# Tuning an antibody Fv against a SAM domain-containing protein

The starting design is an antibody Fv that sits on a mostly helical patch of a SAM domain-containing protein from Heterotremata.

Target: MKLLPSQSPADNKPETQPVTDTCQTPRPRGKLARPKPCYQWTTADVQKWFKRHFSDYFQLYAHLFTSNDITGKALVRISEGTLLRMGIKNPEHLEAIWREILKLRLKADIQEMKEIEMSAVI

Starting design: VH: QVQLVESGGGVVQPGRSLRLSCAASGFTLSGGSSHWVRQAPGKGLEWVALISGGGANTYYSDSVKGRFTISRDNSKNTLYLQLKSLRPDDTAVYYCVGFSLDGEGLDEDHWGQGTLVTVSS VL: DIQMTQSPSSLSASIGDRVTITCRASRHRYSVLNWYQHKPGRAPKLLIYEASNLQAGVPSRFSGSGSGTDFTFTISSLQPEDFATYYCQQESTSGTAFGGGTKVDIK

Backbone model:
């Protein structure tokens, strides 16, 4: 009989500020609440994520996402080429935004795999 | 329903000016880059000018640089092309092109029907 | 301006044929390559974006491949509605351009 207890030493996240956050919206630490996965983010959540990661050029680009009603579900599907076609022409900004989207995409894929594994065990 | 409607084409003499307009409905032009593409009679497609979604960047083909100006009025959801110092080889159908994303984050390309500009004496 | 070389400029083919069109684009770190279909009296239609992504509603017989400077567009089995002129287009952080076009005519 194999029992997989729900425990995670990773709940001990360091207080140091990583450069980028994961798929979830910022939340107080130490709470048992499950962070919202990025594919469930509203347009408002996307804007908060964008401002947190790209405050220096938020005014330049944030409206591109609101004008297209970009939710977290859409955000993780946006390609580097799509960003270019949206009009993000500064190569450094394009690369930075693309890297953060790739991180969100990876996190979303990992979360989906965990949910499939949990469903199969039960 | 998504639609782009160009207007302002016509017959003009060389050296004169013309202003093309493109009214968008069903999507927001500022959500992506907008551009003008033309096709001269018997020729292929030629890109003319582009304005970024934010409006901070404009780009022009060498054939029109210094003579044409692209602009967008976001409050009217309308793209413009100001054509100055027109030449007979500017004769073409001018297409307005817009860009948006669908609800799944996939690219959507929007083209108008075109407006004819004829430059002849 | 971006320089684009598209080949061939025209071709004749029969229904059911495999059609291949090539495009040589400018070397550019941040760019995308798209493919358009254009029929007389109609607006151009996007078929392939970012070299290989099929636009929604476009039949799967259309495909694209390539990277860097060399790109290929293929119609796996030519249909009557596919007789048109095809264009590659490069969009980049420094500009945009179309290839010269390839007219696909009935043989």
């Amino acid at each position: 009989m194999k029992l997989l207890p729900s425990q995670s030493p990773a709940d001990n996240k360091p207080e140091t500020q990583p450069v980028t956050d994961t798929c979830q919206t910022p939340r107080p630490r130490g709470k048992l609440a499950r962070p919202k996965p990025c594919y469930q983010w509203t347009t408002a959540d996307v804007q908060k994520w964008f401002k947190r990661h790209f405050s220096d050029y938020f005014q330049l680009y944030a409206h591109l996402f609101t004008s297209n009603d970009i939710t977290g579900k859409a955000l993780v599907r946006i390609s580097e080429g799509t960003l270019l076609r949206m009009g993000i022409k500064n190569p450094e900004h394009l690369e930075a935004i693309w890297r953060e989207i790739l991180k969100l995409r990876l996190k979303a894929d990992i979360q989906e795999m965990k949910e499939i594994e949990m469903s199969a065990v039960i | 329903q998504v639609q782009l409607v160009e207007s302002g084409g016509g017959v003009v003499q060389p050296g004169r000016s013309l202003r093309l307009s493109c009214a968008a409905s069903g999507f927001t032009l500022s959500g992506g880059s907008s551009h003008w593409v033309r096709q001269a009679p018997g020729k292929g497609l030629e890109w003319v000018a582009l304005i970024s979604g934010g409006g901070a960047n404009t780009y022009y083909s060498d054939s029109v640089k210094g003579r044409f100006t692209i602009s967008r009025d976001n409050s009217k959801n309308t793209l413009y092309l100001q054509l100055k110092s027109l030449r007979p080889d500017d004769t073409a159908v001018y297409y307005c092109v817009g860009f948006s994303l669908d609800g799944e984050g996939l690219d959507e390309d929007h083209w108008g029907q075109g407006t004819l500009v004829t430059v002849s004496s | 301006d971006i320089q684009m070389t598209q080949s061939p400029s025209s071709l004749s083919a029969s229904i059911g044929d495999r059609v291949t069109i090539t495009c040589r684009a400018s070397r550019h770190r941040y760019s995308v390559l798209n493919w358009y279909q254009h029929k007389p009296g109609r607006a151009p239609k996007l078929l392939i974006y970012e070299a290989s992504n099929l636009q929604a509603g476009v039949p799967s017989r259309f495909s694209g491949s390539g990277s860097g400077t060399d790109f290929t567009f293929t119609i796996s089995s030519l249909q009557p509605e596919d007789f048109a002129t095809y264009y590659c287009q490069q969009e980049s952080t420094s500009g945009t351009a179309f290839g010269g076009g390839t007219k696909v005519d009935i043989k």

Binder residues are marked HC (heavy chain) or LC (light chain), and unmarked residues belong to the target. Numbering runs sequentially along each chain.

Target R85 lies against HC F99 and forms salt bridges with HC D107, HC D109 and LC E91, while HC S33 hydrogen-bonds to its backbone. HC L101 rests against I70, I78 and M86, and CDR-L1 reaches P91, L94 and E95. All structures and outcomes here come from computational prediction, with nothing measured in an assay.

## Trial 1: HC L50I/F99I

With HC L50I/F99I, the Fv is predicted to bind more weakly than the starting design. HC L50 only grazes K89, whereas HC F99 covers R85 and M86. Isoleucine branches close to the backbone and may fit poorly, but the variant has no reliable pose to confirm this.

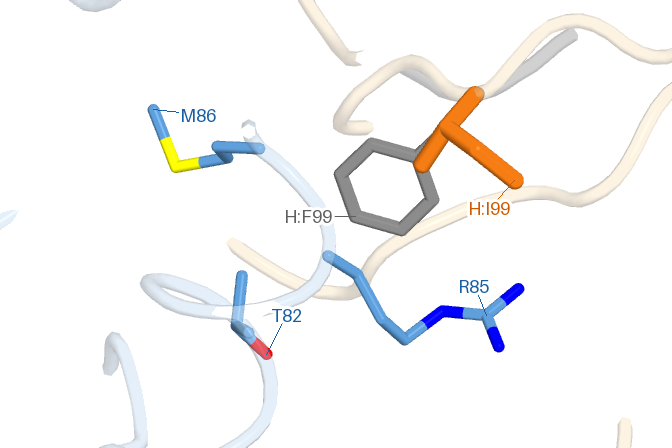
HC F99I near T82, R85 and M86, with the old side chain gray, the new one orange and target residues blue. Dashes in these pictures mark polar contacts in a single prediction; the discussion ignores those that don't recur across predictions.

## Trial 2: HC G32L/S100T, LC R29K/E91L

HC G32L/S100T with LC R29K/E91L is predicted to bind far more weakly. Leucine cannot keep the salt bridge from LC E91 to R85, and it adds bulk where HC G32 skims L64, R85 and M86. Either could matter, though the new pose is too uncertain to say.

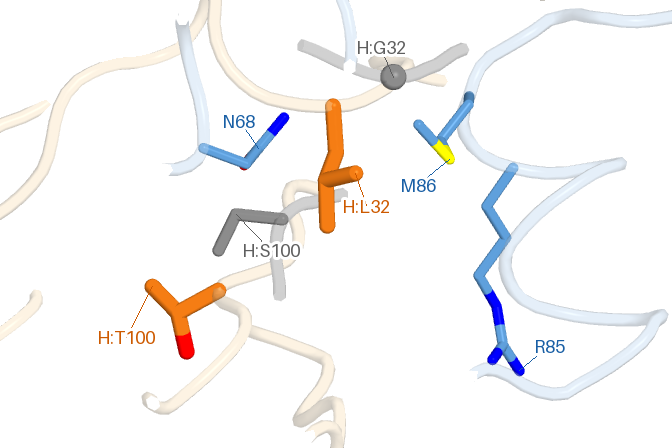
HC G32L/S100T beside N68, R85 and M86.

## Trial 3: HC G32P, LC S92G

Pairing HC G32P with LC S92G gives much weaker predicted binding. Proline restricts a backbone lying close to the target, while glycine may loosen the one through which LC S92 hydrogen-bonds to K89. Without a dependable pose, both explanations remain inferences.

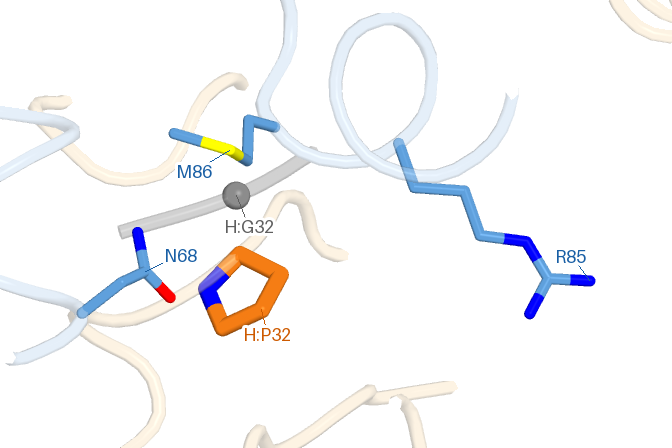
HC G32P beside N68, R85 and M86.

## Trial 4: HC S33Y, LC S31R

The variant carrying HC S33Y and LC S31R is predicted to bind more weakly. The small hydroxyl side chain of HC S33 bonds to the R85 backbone, a geometry tyrosine is unlikely to copy. LC S31 merely brushes L84. The new side chains cannot be placed with confidence.

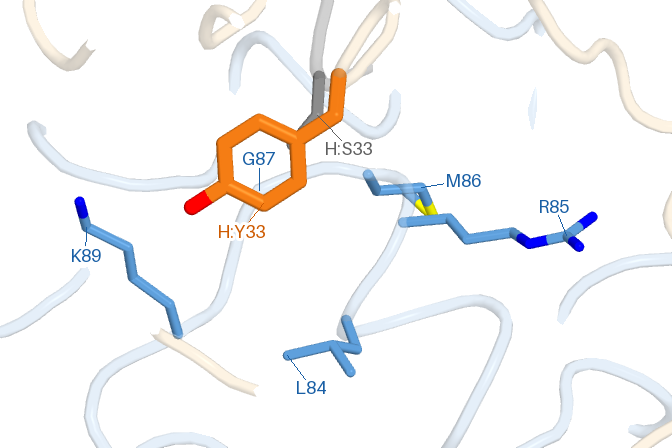
HC S33Y near L84, R85, M86, G87 and K89.

## Trial 5: HC S52H/G54L/F99W, LC E91I

Predicted binding weakens with HC S52H/G54L/F99W and LC E91I. HC L54 gains packing against L60 and H63, and HC W99 extends to T82. However, LC I91 gives up the salt bridge to R85, and HC L101 loses M86. The added bulk apparently does not repay these losses.

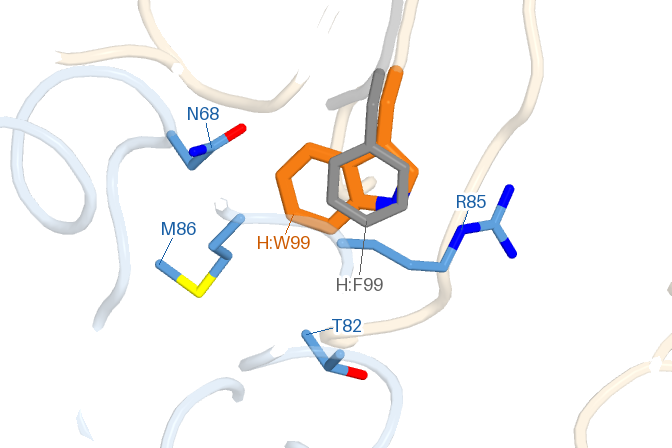
HC F99W among N68, T82, R85 and M86.

## Trial 6: HC L50T/G53H, LC N34R/T93V

After HC L50T/G53H and LC N34R/T93V, the Fv is predicted to bind more weakly. HC H53 trades a backbone hydrogen bond to H63 for contacts with L60 and L64, and LC V93 loses the packing against K89 and P91. LC R34 puts a positive charge beside R85, a plausible source of repulsion.

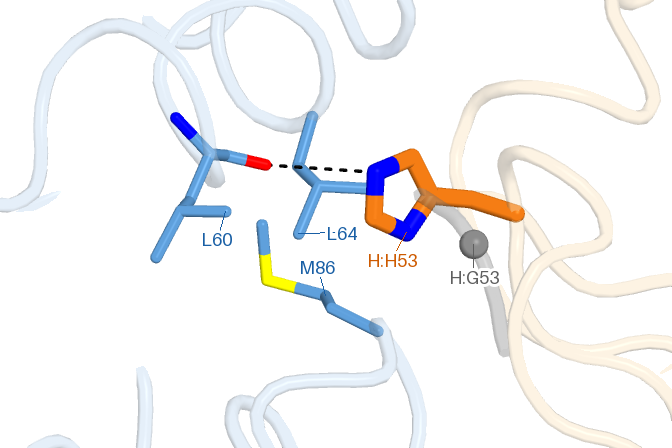
HC G53H near L60, L64 and M86.

## Trial 7: HC G55R, LC Y30K

HC G55R with LC Y30K is predicted to bind more tightly and becomes the working design. HC R55 reaches L60 from a position that had no stable contact. LC Y30 offered E95 a hydrogen bond, whereas lysine forms salt bridges with both E80 and E95 and still lies against L94. Charge pairing probably helps, although the two substitutions are not tested apart.

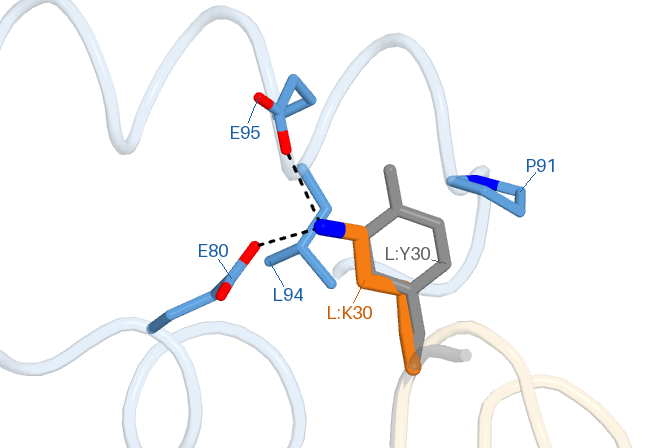
LC Y30K near E80, P91, L94 and E95, with the old binder laid onto the new pose.

## Trial 8: HC R55M/F99Y/D109E, LC K30T

Adding HC R55M/F99Y/D109E and LC K30T yields an Fv predicted to bind far more weakly than the working design. Short, neutral LC T30 loses both salt bridges, HC M55 leaves L60, and HC Y99 leaves M86. HC E109 keeps its charge yet no longer pairs with R85. The whole pose shifts, so these losses need not be local effects.

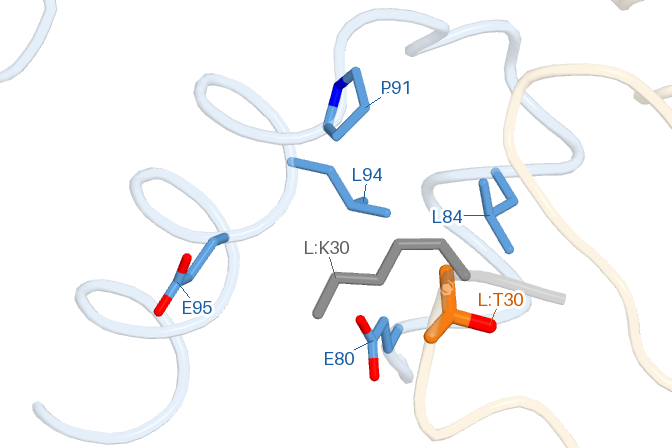
LC K30T near E80, L84, P91, L94 and E95.

## Trial 9: HC G54R, LC R29S/K30D/S31R

Much weaker binding is predicted for HC G54R with LC R29S/K30D/S31R. Aspartate reverses the charge that LC K30 presents to E80 and E95, and serine shortens the side chain with which LC R29 meets P91. Repulsion between acids is a reasonable guess, but no trustworthy pose emerges.

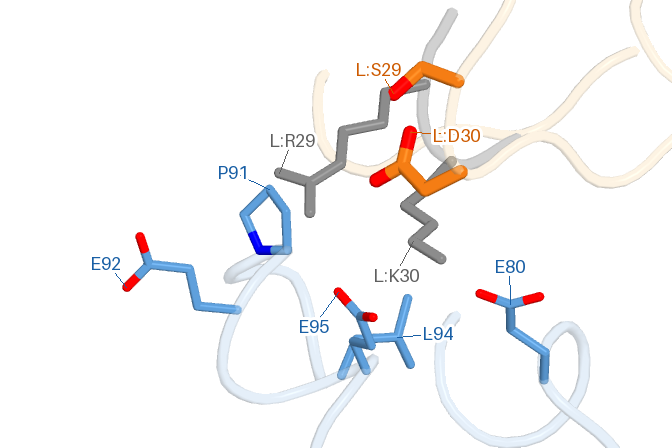
LC R29S/K30D near E80, P91, E92, L94 and E95.

## Trial 10: HC S30N/S33K

HC S30N/S33K is predicted to bind more weakly. Both serines make hydrogen bonds, HC S30 to H63 and HC S33 to the R85 backbone, and their replacements make only glancing contact. The HC G54 backbone picks up H63, seemingly too little to compensate.

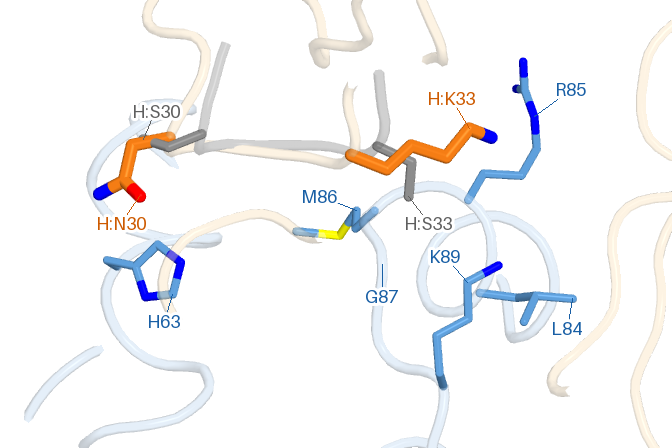
HC S30N/S33K near H63, R85, M86 and G87.

## Trial 11: HC F99L, LC Y49M

With HC F99L and LC Y49M, the Fv is predicted to bind more tightly, and both enter the working design. HC L99 keeps the packing against R85 and M86, so that contact needs no aromatic ring. LC M49 settles against R85, which tyrosine hardly reached. Either substitution could supply the gain.

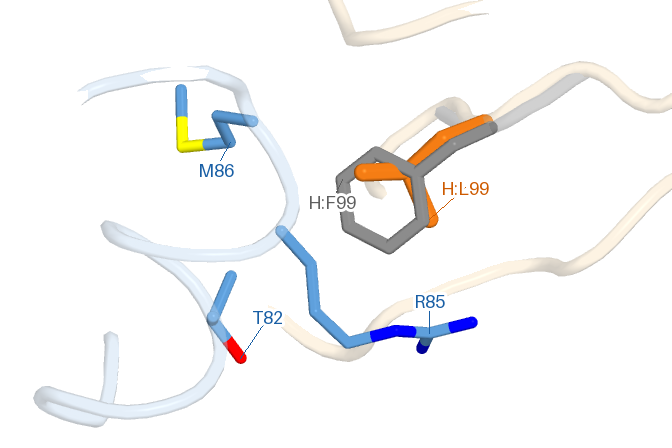
HC F99L beside T82, R85 and M86.

## Trial 12: HC G54A/D107P, LC M49Y/T93R

Tighter binding is predicted for HC G54A/D107P with LC M49Y/T93R, and all are carried forward, restoring LC Y49. The HC A54 methyl group meets Y61, LC R93 preserves packing against K89 and P91, and the HC S30 and HC G53 backbones bond to H63.

Meanwhile, HC P107 surrenders a salt bridge to R85 and a hydrogen bond to T82, and LC Y49 withdraws from R85. The contacts alone do not explain the net gain, though proline may stiffen CDR-H3 in a useful shape.

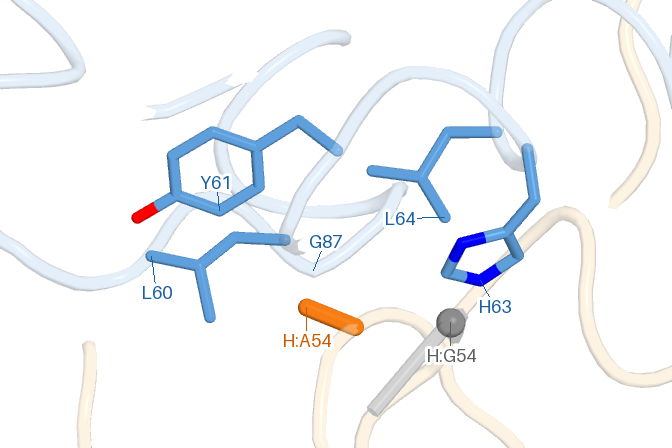
HC G54A near L60, Y61, H63 and L64.

## Trial 13: HC S33A/G105A, LC K30Y/R93S

HC S33A/G105A with LC K30Y/R93S is predicted to bind more weakly. LC Y30 keeps the packing and hydrogen-bonds to E95 but lacks the E80 salt bridge, while LC S93 scarcely reaches K89 and P91. HC A33 retains backbone bonding without the serine hydroxyl. HC A105 gains A74 and I78 as HC L101 loses I78. Any of these losses may contribute.

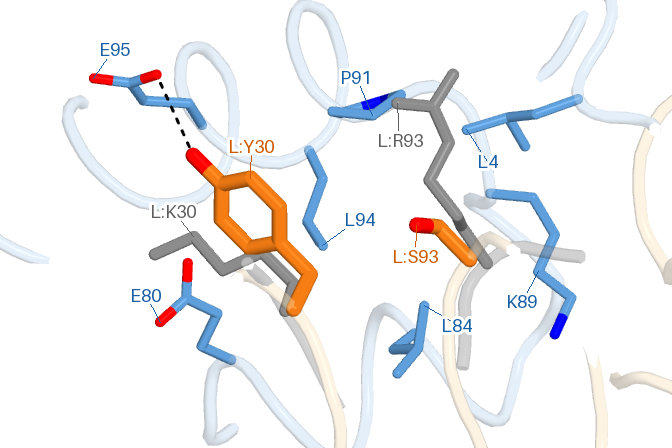
LC K30Y/R93S near E80, K89, P91, L94 and E95, with the old binder laid onto the new pose.

## Trial 14: HC L99Y/G105A

Predicted binding is weaker with HC L99Y/G105A. HC Y99 touches R85 and M86 just as leucine does. HC A105 again meets A74 and I78 while HC L101 loses I78, suggesting that the methyl group displaces an existing contact. The bulkier tyrosine may also carry a cost.

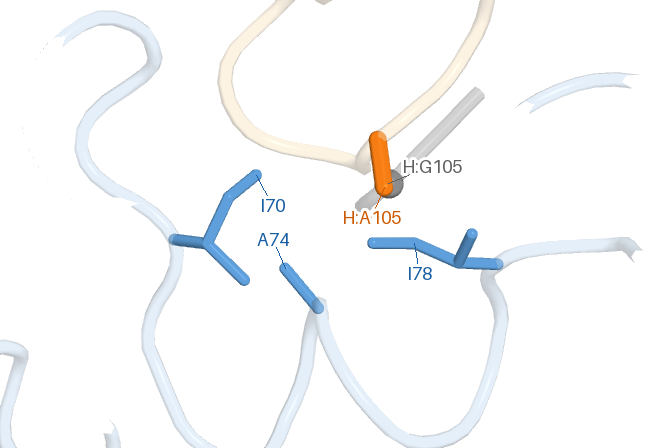
HC G105A near I70, A74 and I78.

## Trial 15: HC L99M/E104D

HC L99M/E104D is predicted to bind about as tightly as the working design, which stays unchanged. HC M99 preserves the packing against R85 and M86. HC D104 keeps the R77 salt bridge and adds one to K73, so an extra ion pair need not bring a net gain.

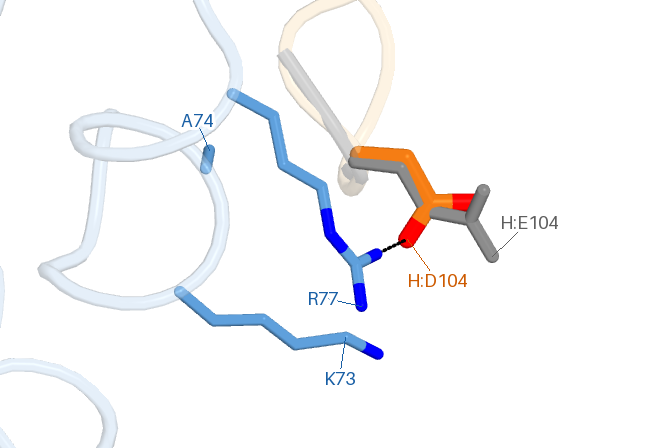
HC E104D near K73, A74 and R77.

## The resulting design

The best design comes from trial 12 and differs from the start by HC G54A/G55R/F99L/D107P and LC Y30K/T93R. It is predicted to bind far more tightly than the starting Fv, and its interface is modelled with confidence.

Final design: VH: QVQLVESGGGVVQPGRSLRLSCAASGFTLSGGSSHWVRQAPGKGLEWVALISGARANTYYSDSVKGRFTISRDNSKNTLYLQLKSLRPDDTAVYYCVGLSLDGEGLPEDHWGQGTLVTVSS VL: DIQMTQSPSSLSASIGDRVTITCRASRHRKSVLNWYQHKPGRAPKLLIYEASNLQAGVPSRFSGSGSGTDFTFTISSLQPEDFATYYCQQESRSGTAFGGGTKVDIK

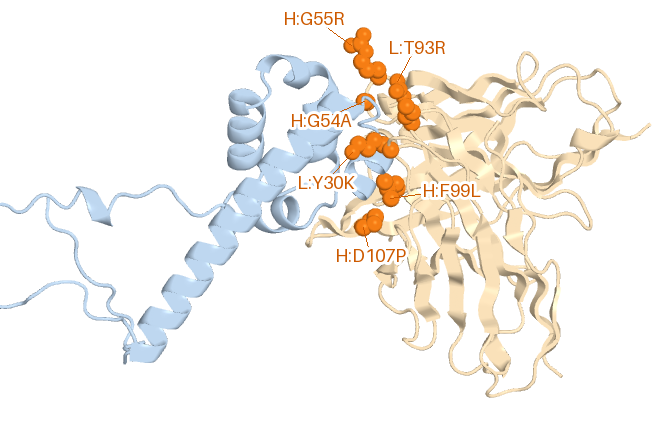
The final complex, with the target pale blue, the binder pale orange and side chains that differ from the start as orange spheres.

## What this target wants from a binder

Because substitutions come in groups, preferences at single positions are inferences. The predictions favor surrounding R85, with acids at HC 109 and LC 91, serine at HC 33 for its backbone, and leucine or methionine at HC 99 against it and M86. The acid at HC 107 appears dispensable.

Around this core, they favor HC L101 on the hydrophobic patch of I70, I78 and M86, an acid at HC 104 facing R77, and lysine at LC 30 near E80 and E95. HC A54 and HC R55 extend the interface to Y61 and L60, while LC R93 covers K89 and P91.

They disfavor designs that replace HC G32, enlarge HC S33 or HC G105, remove the charge from LC K30 or LC E91, or place another positive charge beside R85.